Designing a helical minibinder against a coiled coil protein from Anaerolineae

A glycine sits partway along one of the target's helices, an unusual place for so flexible a residue. Having no side chain, it leaves a low spot in a surface lined with methionine, leucine and isoleucine. The target is a coiled coil domain-containing protein from Anaerolineae, possibly a single domain of it, and the binder is a 76-residue miniprotein that lays two helices along this surface.

Target sequence: MLNLNKQTIEAYQQKMRAQIKEMKAGMQMLEARAENTGADMRIQYQKNMNDWKSRIEEIEAKLNKLSGSSEDAWNDIRSGIDNTMNELQTSIQKAIDQLKN

Starting binder sequence: MSRRSERERSDEEILALLQEAEAYSRKFREKMQQSNDPDEQQRLLSQFDRFWQRRRSLSRNANQQILRAEEEHKKQ

Backbone model:
Amino acid sequence: MLNLNKQTIEAYQQKMRAQIKEMKAGMQMLEARAENTGADMRIQYQKNMNDWKSRIEEIEAKLNKLSGSSEDAWNDIRSGIDNTMNELQTSIQKAIDQLKN
Amino acid sequence: MSRRSERERSDEEILALLQEAEAYSRKFREKMQQSNDPDEQQRLLSQFDRFWQRRRSLSRNANQQILRAEEEHKKQ
Repeated sequence: MLNLNKQTIEAYQQKMRAQIKEMKAGMQMLEARAENTGADMRIQYQKNMNDWKSRIEEIEAKLNKLSGSSEDAWNDIRSGIDNTMNELQTSIQKAIDQLKN
Repeated sequence: MSRRSERERSDEEILALLQEAEAYSRKFREKMQQSNDPDEQQRLLSQFDRFWQRRRSLSRNANQQILRAEEEHKKQ
């Protein structure tokens, strides 16, 4: 049985929220790049931005649930956050690659 | 407050590195927003791409260090 302490949960939350802030700034950087391209690329990037914002909202909601979660719920919620974060980072990498070409 | 003999970073050090990464992302945003030169934009994007790849490693290591700290706590 895992011995979860409050400090471990809070440290995870702080680090994930810092990563979200960094990603939001990076997304805005890529948005600025897309605005200096053709209309098709701008439209595609706006769709990407909307999807990324929705995934970030999902992560933020799950982070808020961690403070009151049981040990079993903690592992499920954290795994979901990690998976969504990885998918989000991969999607952003694909957008970077598209804007470079 | 025990110190580890390994090169594991503290939560404060990891958070500071992540906040520094946020500042870099904001700098890239500002530079890109001010640029009208396609060659400069391409160089900025290439620099951001390299930075982005490095930061992904930092994100994974930060999460793994939390789990390792819990395992060490159980051993004590």

All structures and effects on binding described here come from computation, and none has been tested by experiment. Each trial makes one or more swaps in the best design so far and is judged against that design.

Trial 1. F48H changes a residue in the binder's second helix. Phe48 lies over the target's glycine, Gly26, and touches the surrounding Met29, Leu30 and Ile96. Predicted affinity falls sharply, and the variant cannot be placed on the target with confidence. Histidine keeps a flat ring, but it is smaller and carries polar nitrogens, which probably find no partners on this oily patch. The starting design is kept.

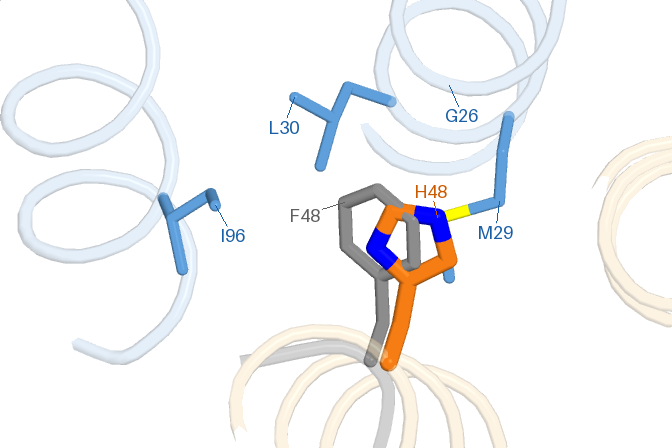
F48H, laid onto the earlier design's pose, with the old side chain in gray, the new one in orange and the target's Gly26, Met29, Leu30 and Ile96 in blue. Dashes in these pictures mark polar contacts in a single prediction; the text follows the consensus of the predictions, so the two can differ.

Trial 2. L18Q/R55M alters both binder helices. Leu18, in the first, rests against the target's Lys15, Ala18 and Gln19, while Arg55, in the second, forms a salt bridge with the target's Glu22. The modelled interaction gets much weaker, with no reliable pose, and the pair is dropped. One swap makes a hydrophobic contact polar and the other removes a charge pair, so either or both could be responsible.

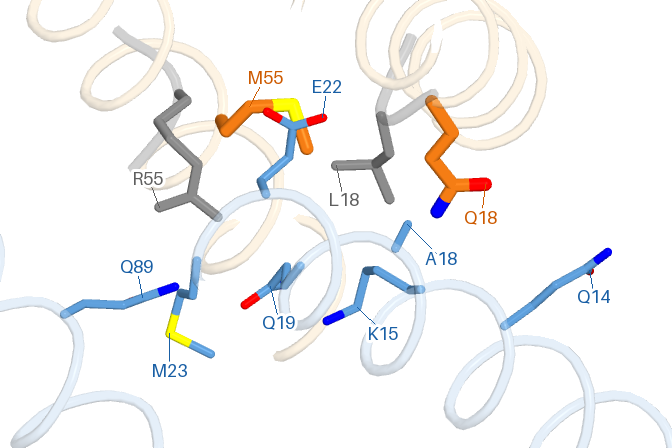
L18Q/R55M, shown with target residues including Lys15, Ala18, Gln19 and Glu22.

Trial 3. L15M lengthens a first-helix side chain that only grazes the target's Gln14 and Ala18. Predicted affinity is essentially unchanged. The methionine settles against Gln14, Lys15 and Ala18, while elsewhere the binder's Gln41 loses touch with the target's Arg33. Extra contact from a flexible side chain at this spot seems to be worth little, and Leu15 stays.

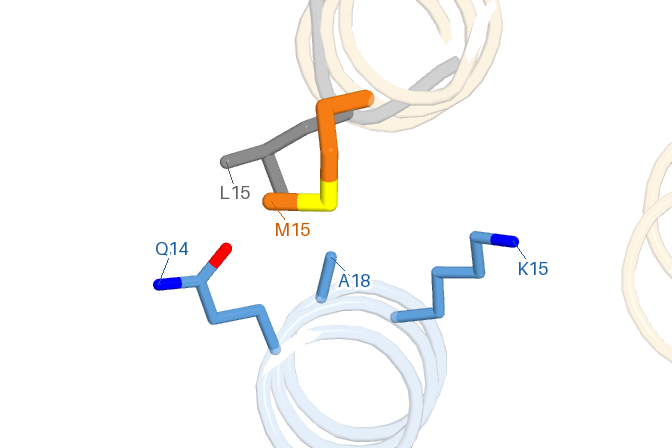
L15M beside the target's Gln14, Lys15 and Ala18.

Trial 4. F48E puts an acidic side chain in place of the binder ring that covers the target's Gly26, Met29, Leu30 and Ile96. The swap is computed to be strongly unfavorable, and no dependable binding arrangement emerges. Burying a carboxylate here would mean stripping away its water while also giving up the ring's broad nonpolar face. As with histidine, the likely problem is a poor match to a hydrophobic surface, and phenylalanine is retained.

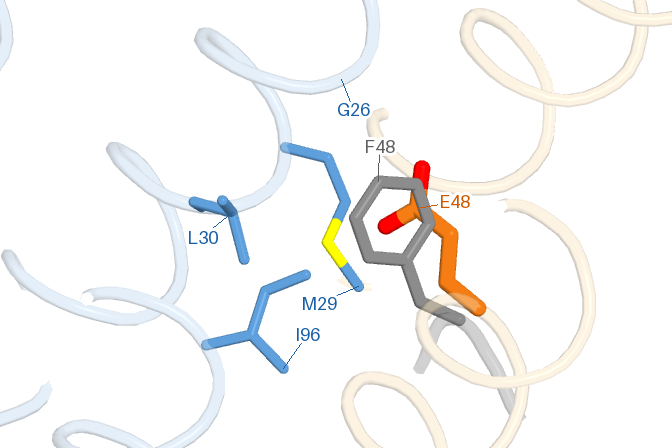
F48E, superimposed on the earlier design's pose, with the target's Gly26, Met29, Leu30 and Ile96.

Trial 5. S25Y introduces a large aromatic residue into the binder's first helix, where the small Ser25 touches the target's Ala25. The modelled interaction holds about steady. Tyrosine hydrogen-bonds to the target's Glu22 and spreads over Ala25 and Gly26, and the binder's Leu45 picks up the target's Arg33. However, the binder's Glu22, Met32 and Gln41 each give up some contact. The gains and losses may simply cancel, and the swap is not adopted.

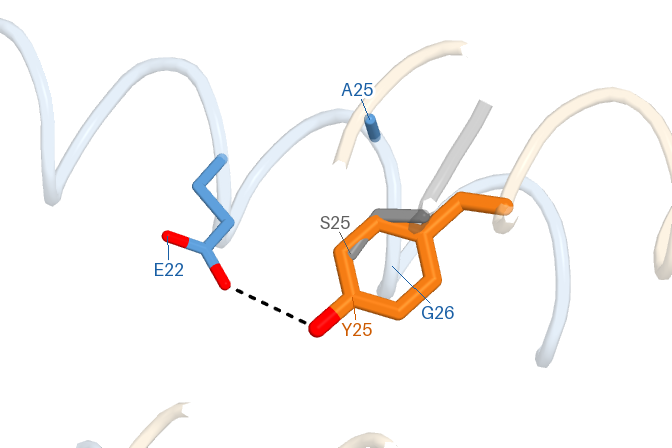
S25Y with the target's Glu22, Ala25 and Gly26.

Trial 6. S59G removes a second-helix side chain from the binder, where Ser59 makes a hydrogen bond to the target's Gln19. This variant is expected to be a much weaker binder. Glycine scarcely reaches Gln19, and the contact between the binder's Gln41 and the target's Arg33 also disappears. The lost hydrogen bond is one plausible cause, and glycine's tendency to loosen a helix is another. Ser59 remains.

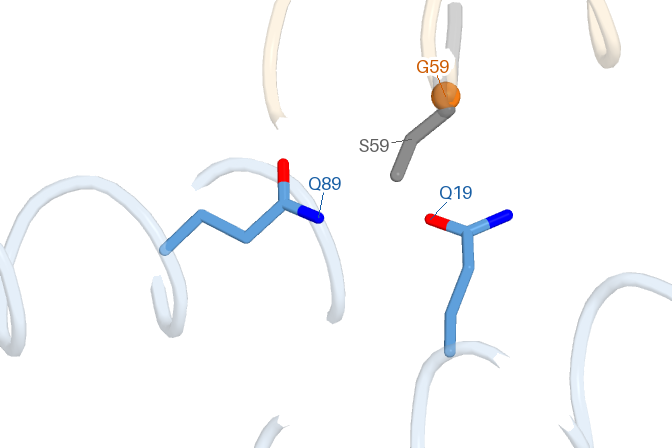
S59G near the target's Gln19 and Gln89.

Trial 7. D11Q neutralizes the binder's Asp11, which lies early in the first helix and forms a salt bridge with the target's Lys15. Predicted affinity decreases. Glutamine leaves the lysine and leans on the target's Ala11 instead. The binder's Arg60 gains a hydrogen bond to the target's Asn86, but Ser59, Ile66 and Gln41 lose their respective contacts with the target's Gln19, Tyr12 and Arg33. The salt bridge may therefore help hold the binder in register. The starting design is still the best design so far.

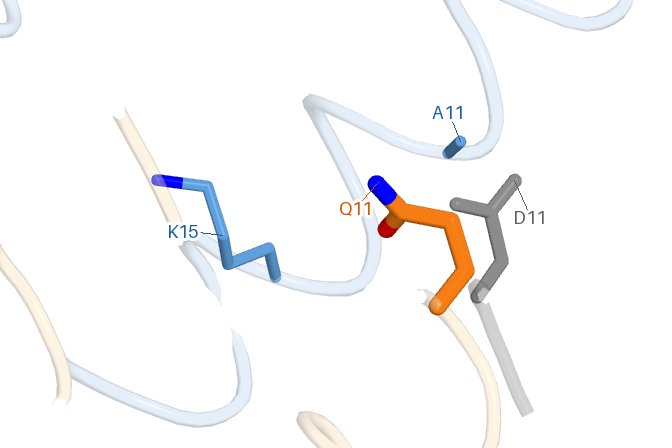
D11Q with the target's Ala11 and Lys15.

Trial 8. E22A/R26E changes two residues a turn apart in the binder's first helix. The binder's Glu22 lies against the target's Lys21 and the target's own Glu22, while Arg26 just brushes the target's Ala25. Predicted affinity increases, and both swaps are carried forward. Ala22 keeps the same neighbors, and Glu26 is as marginal a contact as the arginine was. The binder's Phe51 now reaches the target's Glu22, although Ser25 and Phe28 lose contacts and Arg29 loses its hydrogen bond to the target's Gln28. Removing an acid from beside another acid could relieve repulsion, and Glu26 could suit the nearby Lys21, but neither swap is tested alone.

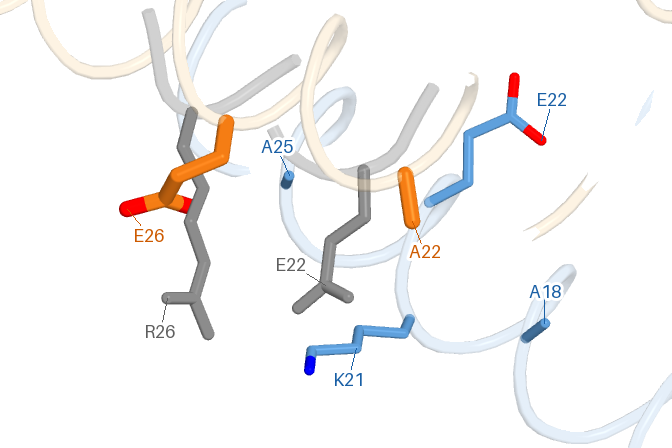
E22A/R26E alongside the target's Ala18, Lys21, Glu22 and Ala25.

Trial 9. R29M/Q53M places a methionine in each binder helix. Arg29 runs along the target's Gln28 and Met29, and Gln53 makes only glancing contact with the target's Gln93. The modelled interaction gets weaker, so neither swap is kept. The binder's new Met29 holds the old neighbors and adds Ala25, Met53 stays peripheral, and Glu26 gains a salt bridge to the target's Lys21. Against this, the binder's Gln33 leaves the target's Ala32, and Trp52 loses a hydrogen bond to the backbone of the target's Gln89. These mixed changes give no clear explanation.

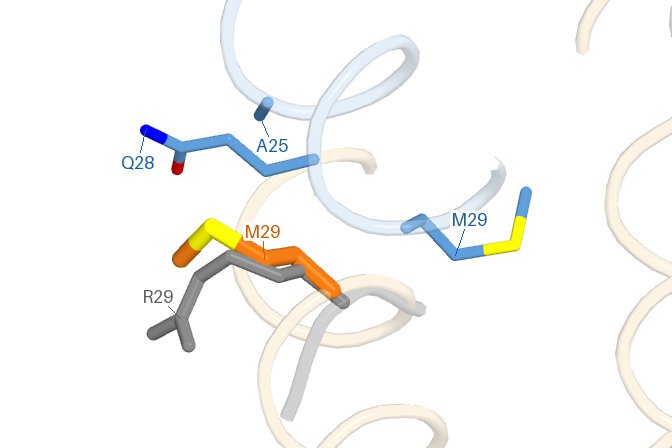
The R29M swap with the target's Ala25, Gln28 and Met29.

Trial 10. H73M falls near the end of the binder's second helix, where His73 has no lasting contact with the target in the best design so far. The swap is computed to be about neutral. Methionine reaches the target's Asn5, but a nonpolar side chain meeting a polar one at the edge of the interface probably buries little. Histidine is kept.

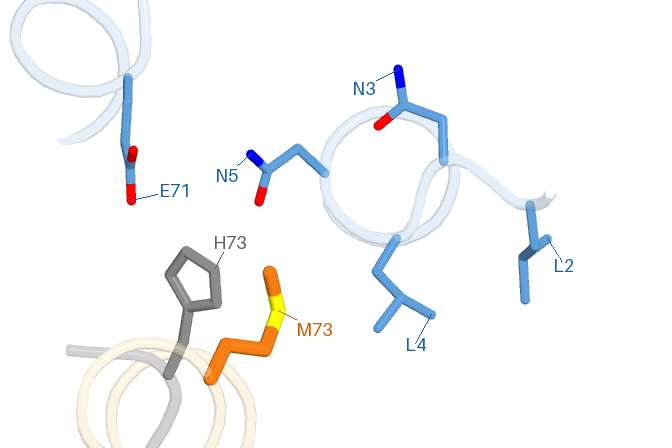
H73M near the target's Leu2, Asn3, Leu4, Asn5 and Glu71.

Trial 11. R29G/A69Q strips the binder of the arginine side chain that lies along the target's Gln28 and Met29, and enlarges Ala69, a second-helix residue with no consistent target contact. Predicted affinity drops steeply, and the pair is discarded. Gly29 hardly meets the target's Met29, and Gln69 finds no steady partner. The binder's Gln33 and Phe51 also lose contacts, as does Trp52 its hydrogen bond to the target's backbone. Glycine is the likelier cause, since it removes contact surface and can destabilize a helix, though the trial does not separate the two swaps.

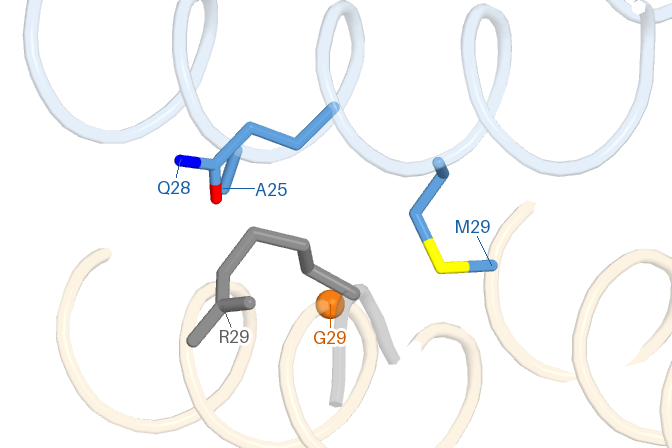
The R29G swap with the target's Ala25, Gln28 and Met29.

Trial 12. W52E replaces the largest side chain in the binder's second helix with an acid. Trp52 touches the target's Met23, Gln89, Ile92, Gln93 and Ile96, and hydrogen-bonds to the backbone of Gln89. Predicted affinity rises, and this variant becomes the best design so far. Glu52 keeps none of those contacts and sits close to the like charge of the target's Glu22. The binder's Ser25 gains a hydrogen bond to that same glutamate, while Phe51 moves off it. The contacts do not account for the gain, although the bulky indole may have kept the rest of the binder from seating well.

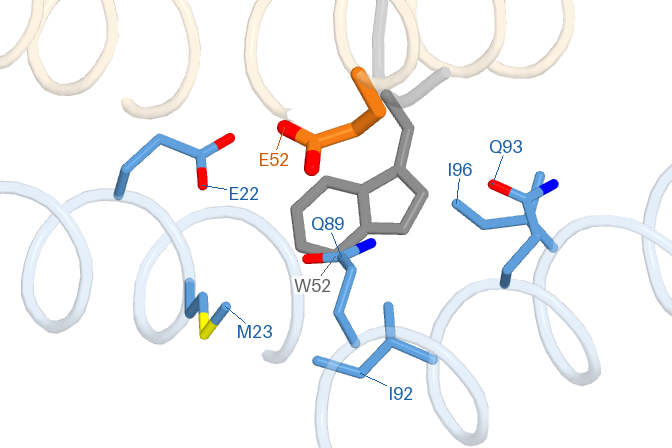
W52E with the target's Glu22, Met23, Gln89, Ile92, Gln93 and Ile96.

Trial 13. L18Q/F48M changes a hydrophobic residue in each binder helix. Leu18 now contacts the target's Lys15 and Gln19, and Phe48 covers Gly26, Met29 and Ile96. The combination is computed to be highly unfavorable and yields no trustworthy pose, so it is set aside. Methionine is nonpolar but lacks the ring's flat, rigid shape. L18Q also appeared in trial 2, with a similar outcome, but on both occasions a second swap prevents a firm attribution.

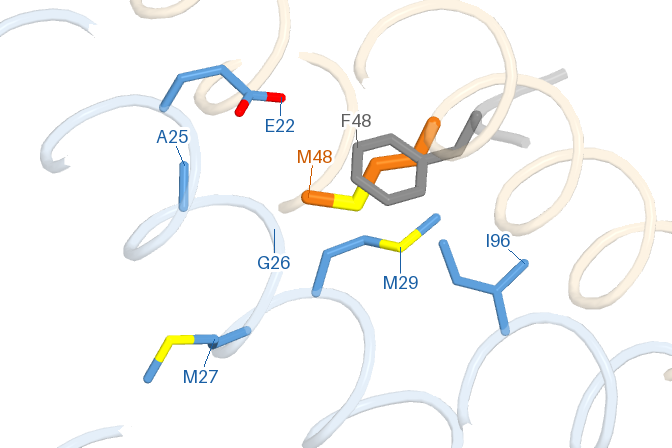
The F48M swap, laid onto the earlier design's pose, with target residues including Gly26, Met29 and Ile96.

Trial 14. F48A cuts the binder's ring over the target's Gly26, Met29 and Ile96 down to a methyl group. The modelled interaction becomes far weaker, and the binder's position is left uncertain. Alanine favors helices and adds no polarity, so this result suggests that being nonpolar is not enough. The side chain probably also has to fill the space above the glycine. Phe48 stays.

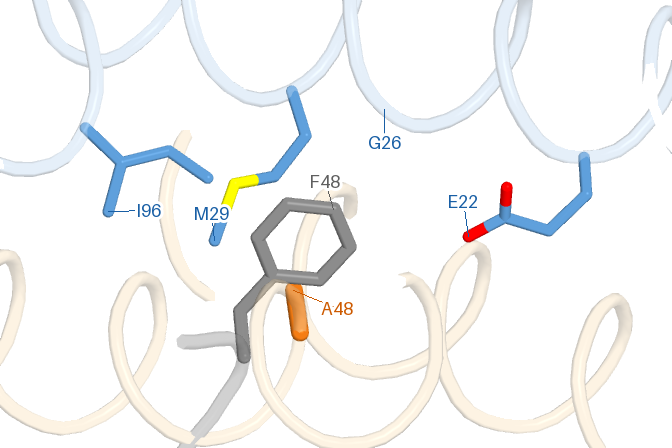
F48A, overlaid on the earlier design's pose, with the target's Glu22, Gly26, Met29 and Ile96.

Trial 15. Q19D puts a short acid into the binder's first helix, where Gln19 only skims the target's Ala18. The variant is expected to bind much more weakly, and no convincing complex is obtained. So faint an original contact does not explain this. Aspartate is a poor helix former and could also be repelled by the target's nearby Glu22, but both ideas are conjecture. Glutamine is retained.

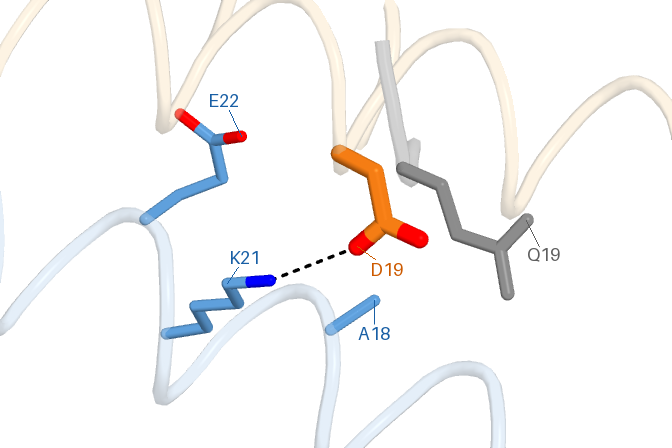
Q19D near the target's Ala18, Lys21 and Glu22.

Trial 16. F48M/E70I changes two widely spaced residues of the binder's second helix. Phe48 sits on the target's Gly26, Met29 and Ile96, while Glu70 lies against the target's Trp74 and hydrogen-bonds to it. Predicted affinity decreases greatly, again without a credible pose, and neither swap is taken up. Isoleucine cannot make the glutamate's hydrogen bond, and methionine may fill the hollow less well than a ring. The result fits the other trials at position 48, but methionine is never tried there alone.

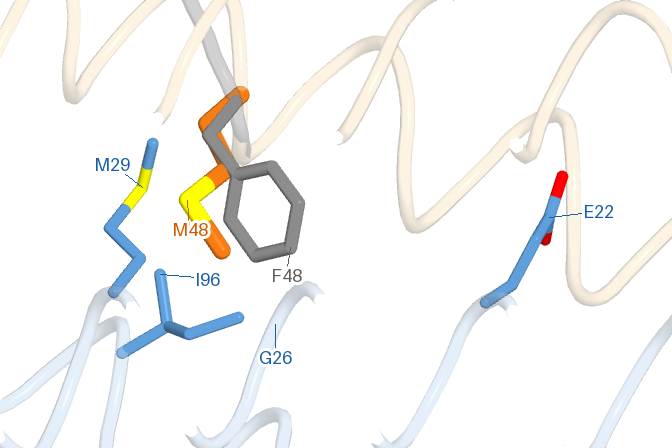
The F48M swap with the target's Glu22, Gly26, Met29 and Ile96.

Trial 17. L45I exchanges the binder's Leu45, a turn before Phe48, for its isomer. The leucine nestles against the target's Leu99 and Lys100. The modelled interaction weakens severely, and no pose can be assigned with confidence. Size and hydrophobicity are conserved, which points to shape: isoleucine branches next to the backbone, so it may miss the target or crowd its own helix. Leu45 is kept.

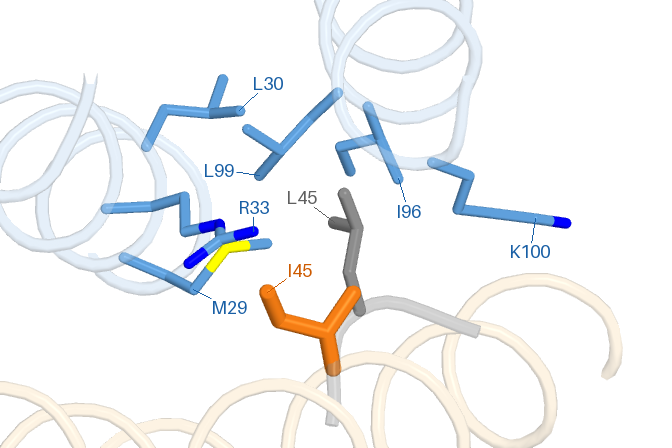
L45I with target residues including Arg33, Ile96, Leu99 and Lys100.

The best design overall is the one from trial 12, carrying E22A/R26E/W52E. It is expected to be a much stronger binder than the starting design, and its interface is modelled with confidence.

Final binder sequence: MSRRSERERSDEEILALLQEAAAYSEKFREKMQQSNDPDEQQRLLSQFDRFEQRRRSLSRNANQQILRAEEEHKKQ

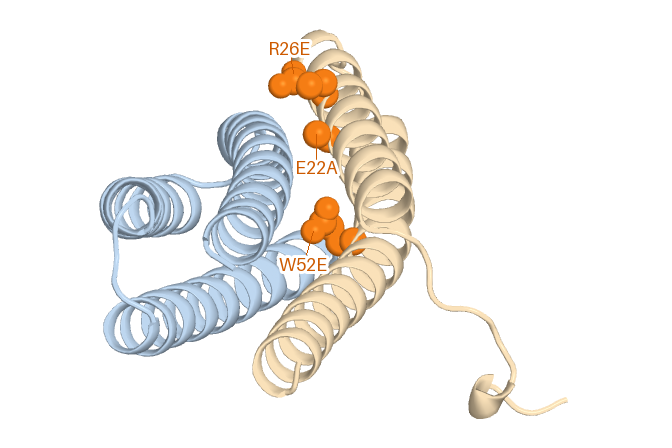
The final complex, with the target in pale blue, the binder in pale orange and the side chains that differ from the start as orange spheres.

For this target, the predictions favor a closely fitted hydrophobic center. The binder needs a large nonpolar side chain at position 48 to cover the target's Gly26, Met29 and Ile96, and nothing tried there matches phenylalanine. Beside it, position 45 calls for leucine, rather than its branched-at-the-base isomer, against the target's Leu99 and Lys100. Farther along, the models favor an acid at 11 for the target's Lys15 and a hydrogen-bonding serine at 59 for the target's Gln19. The binder's Leu18, Arg29, Arg55 and Glu70 also look worth keeping, although the evidence for each comes only from paired swaps.

The computed gains come from alanine at 22 together with glutamate at 26, and from glutamate in place of tryptophan at 52. Added contact at binder positions 15, 25 and 73 brings no predicted benefit, so touching more of the target is not in itself an improvement. The models argue against a small or polar residue at 48, aspartate at 19, and glycine at 59 or, less certainly, at 29.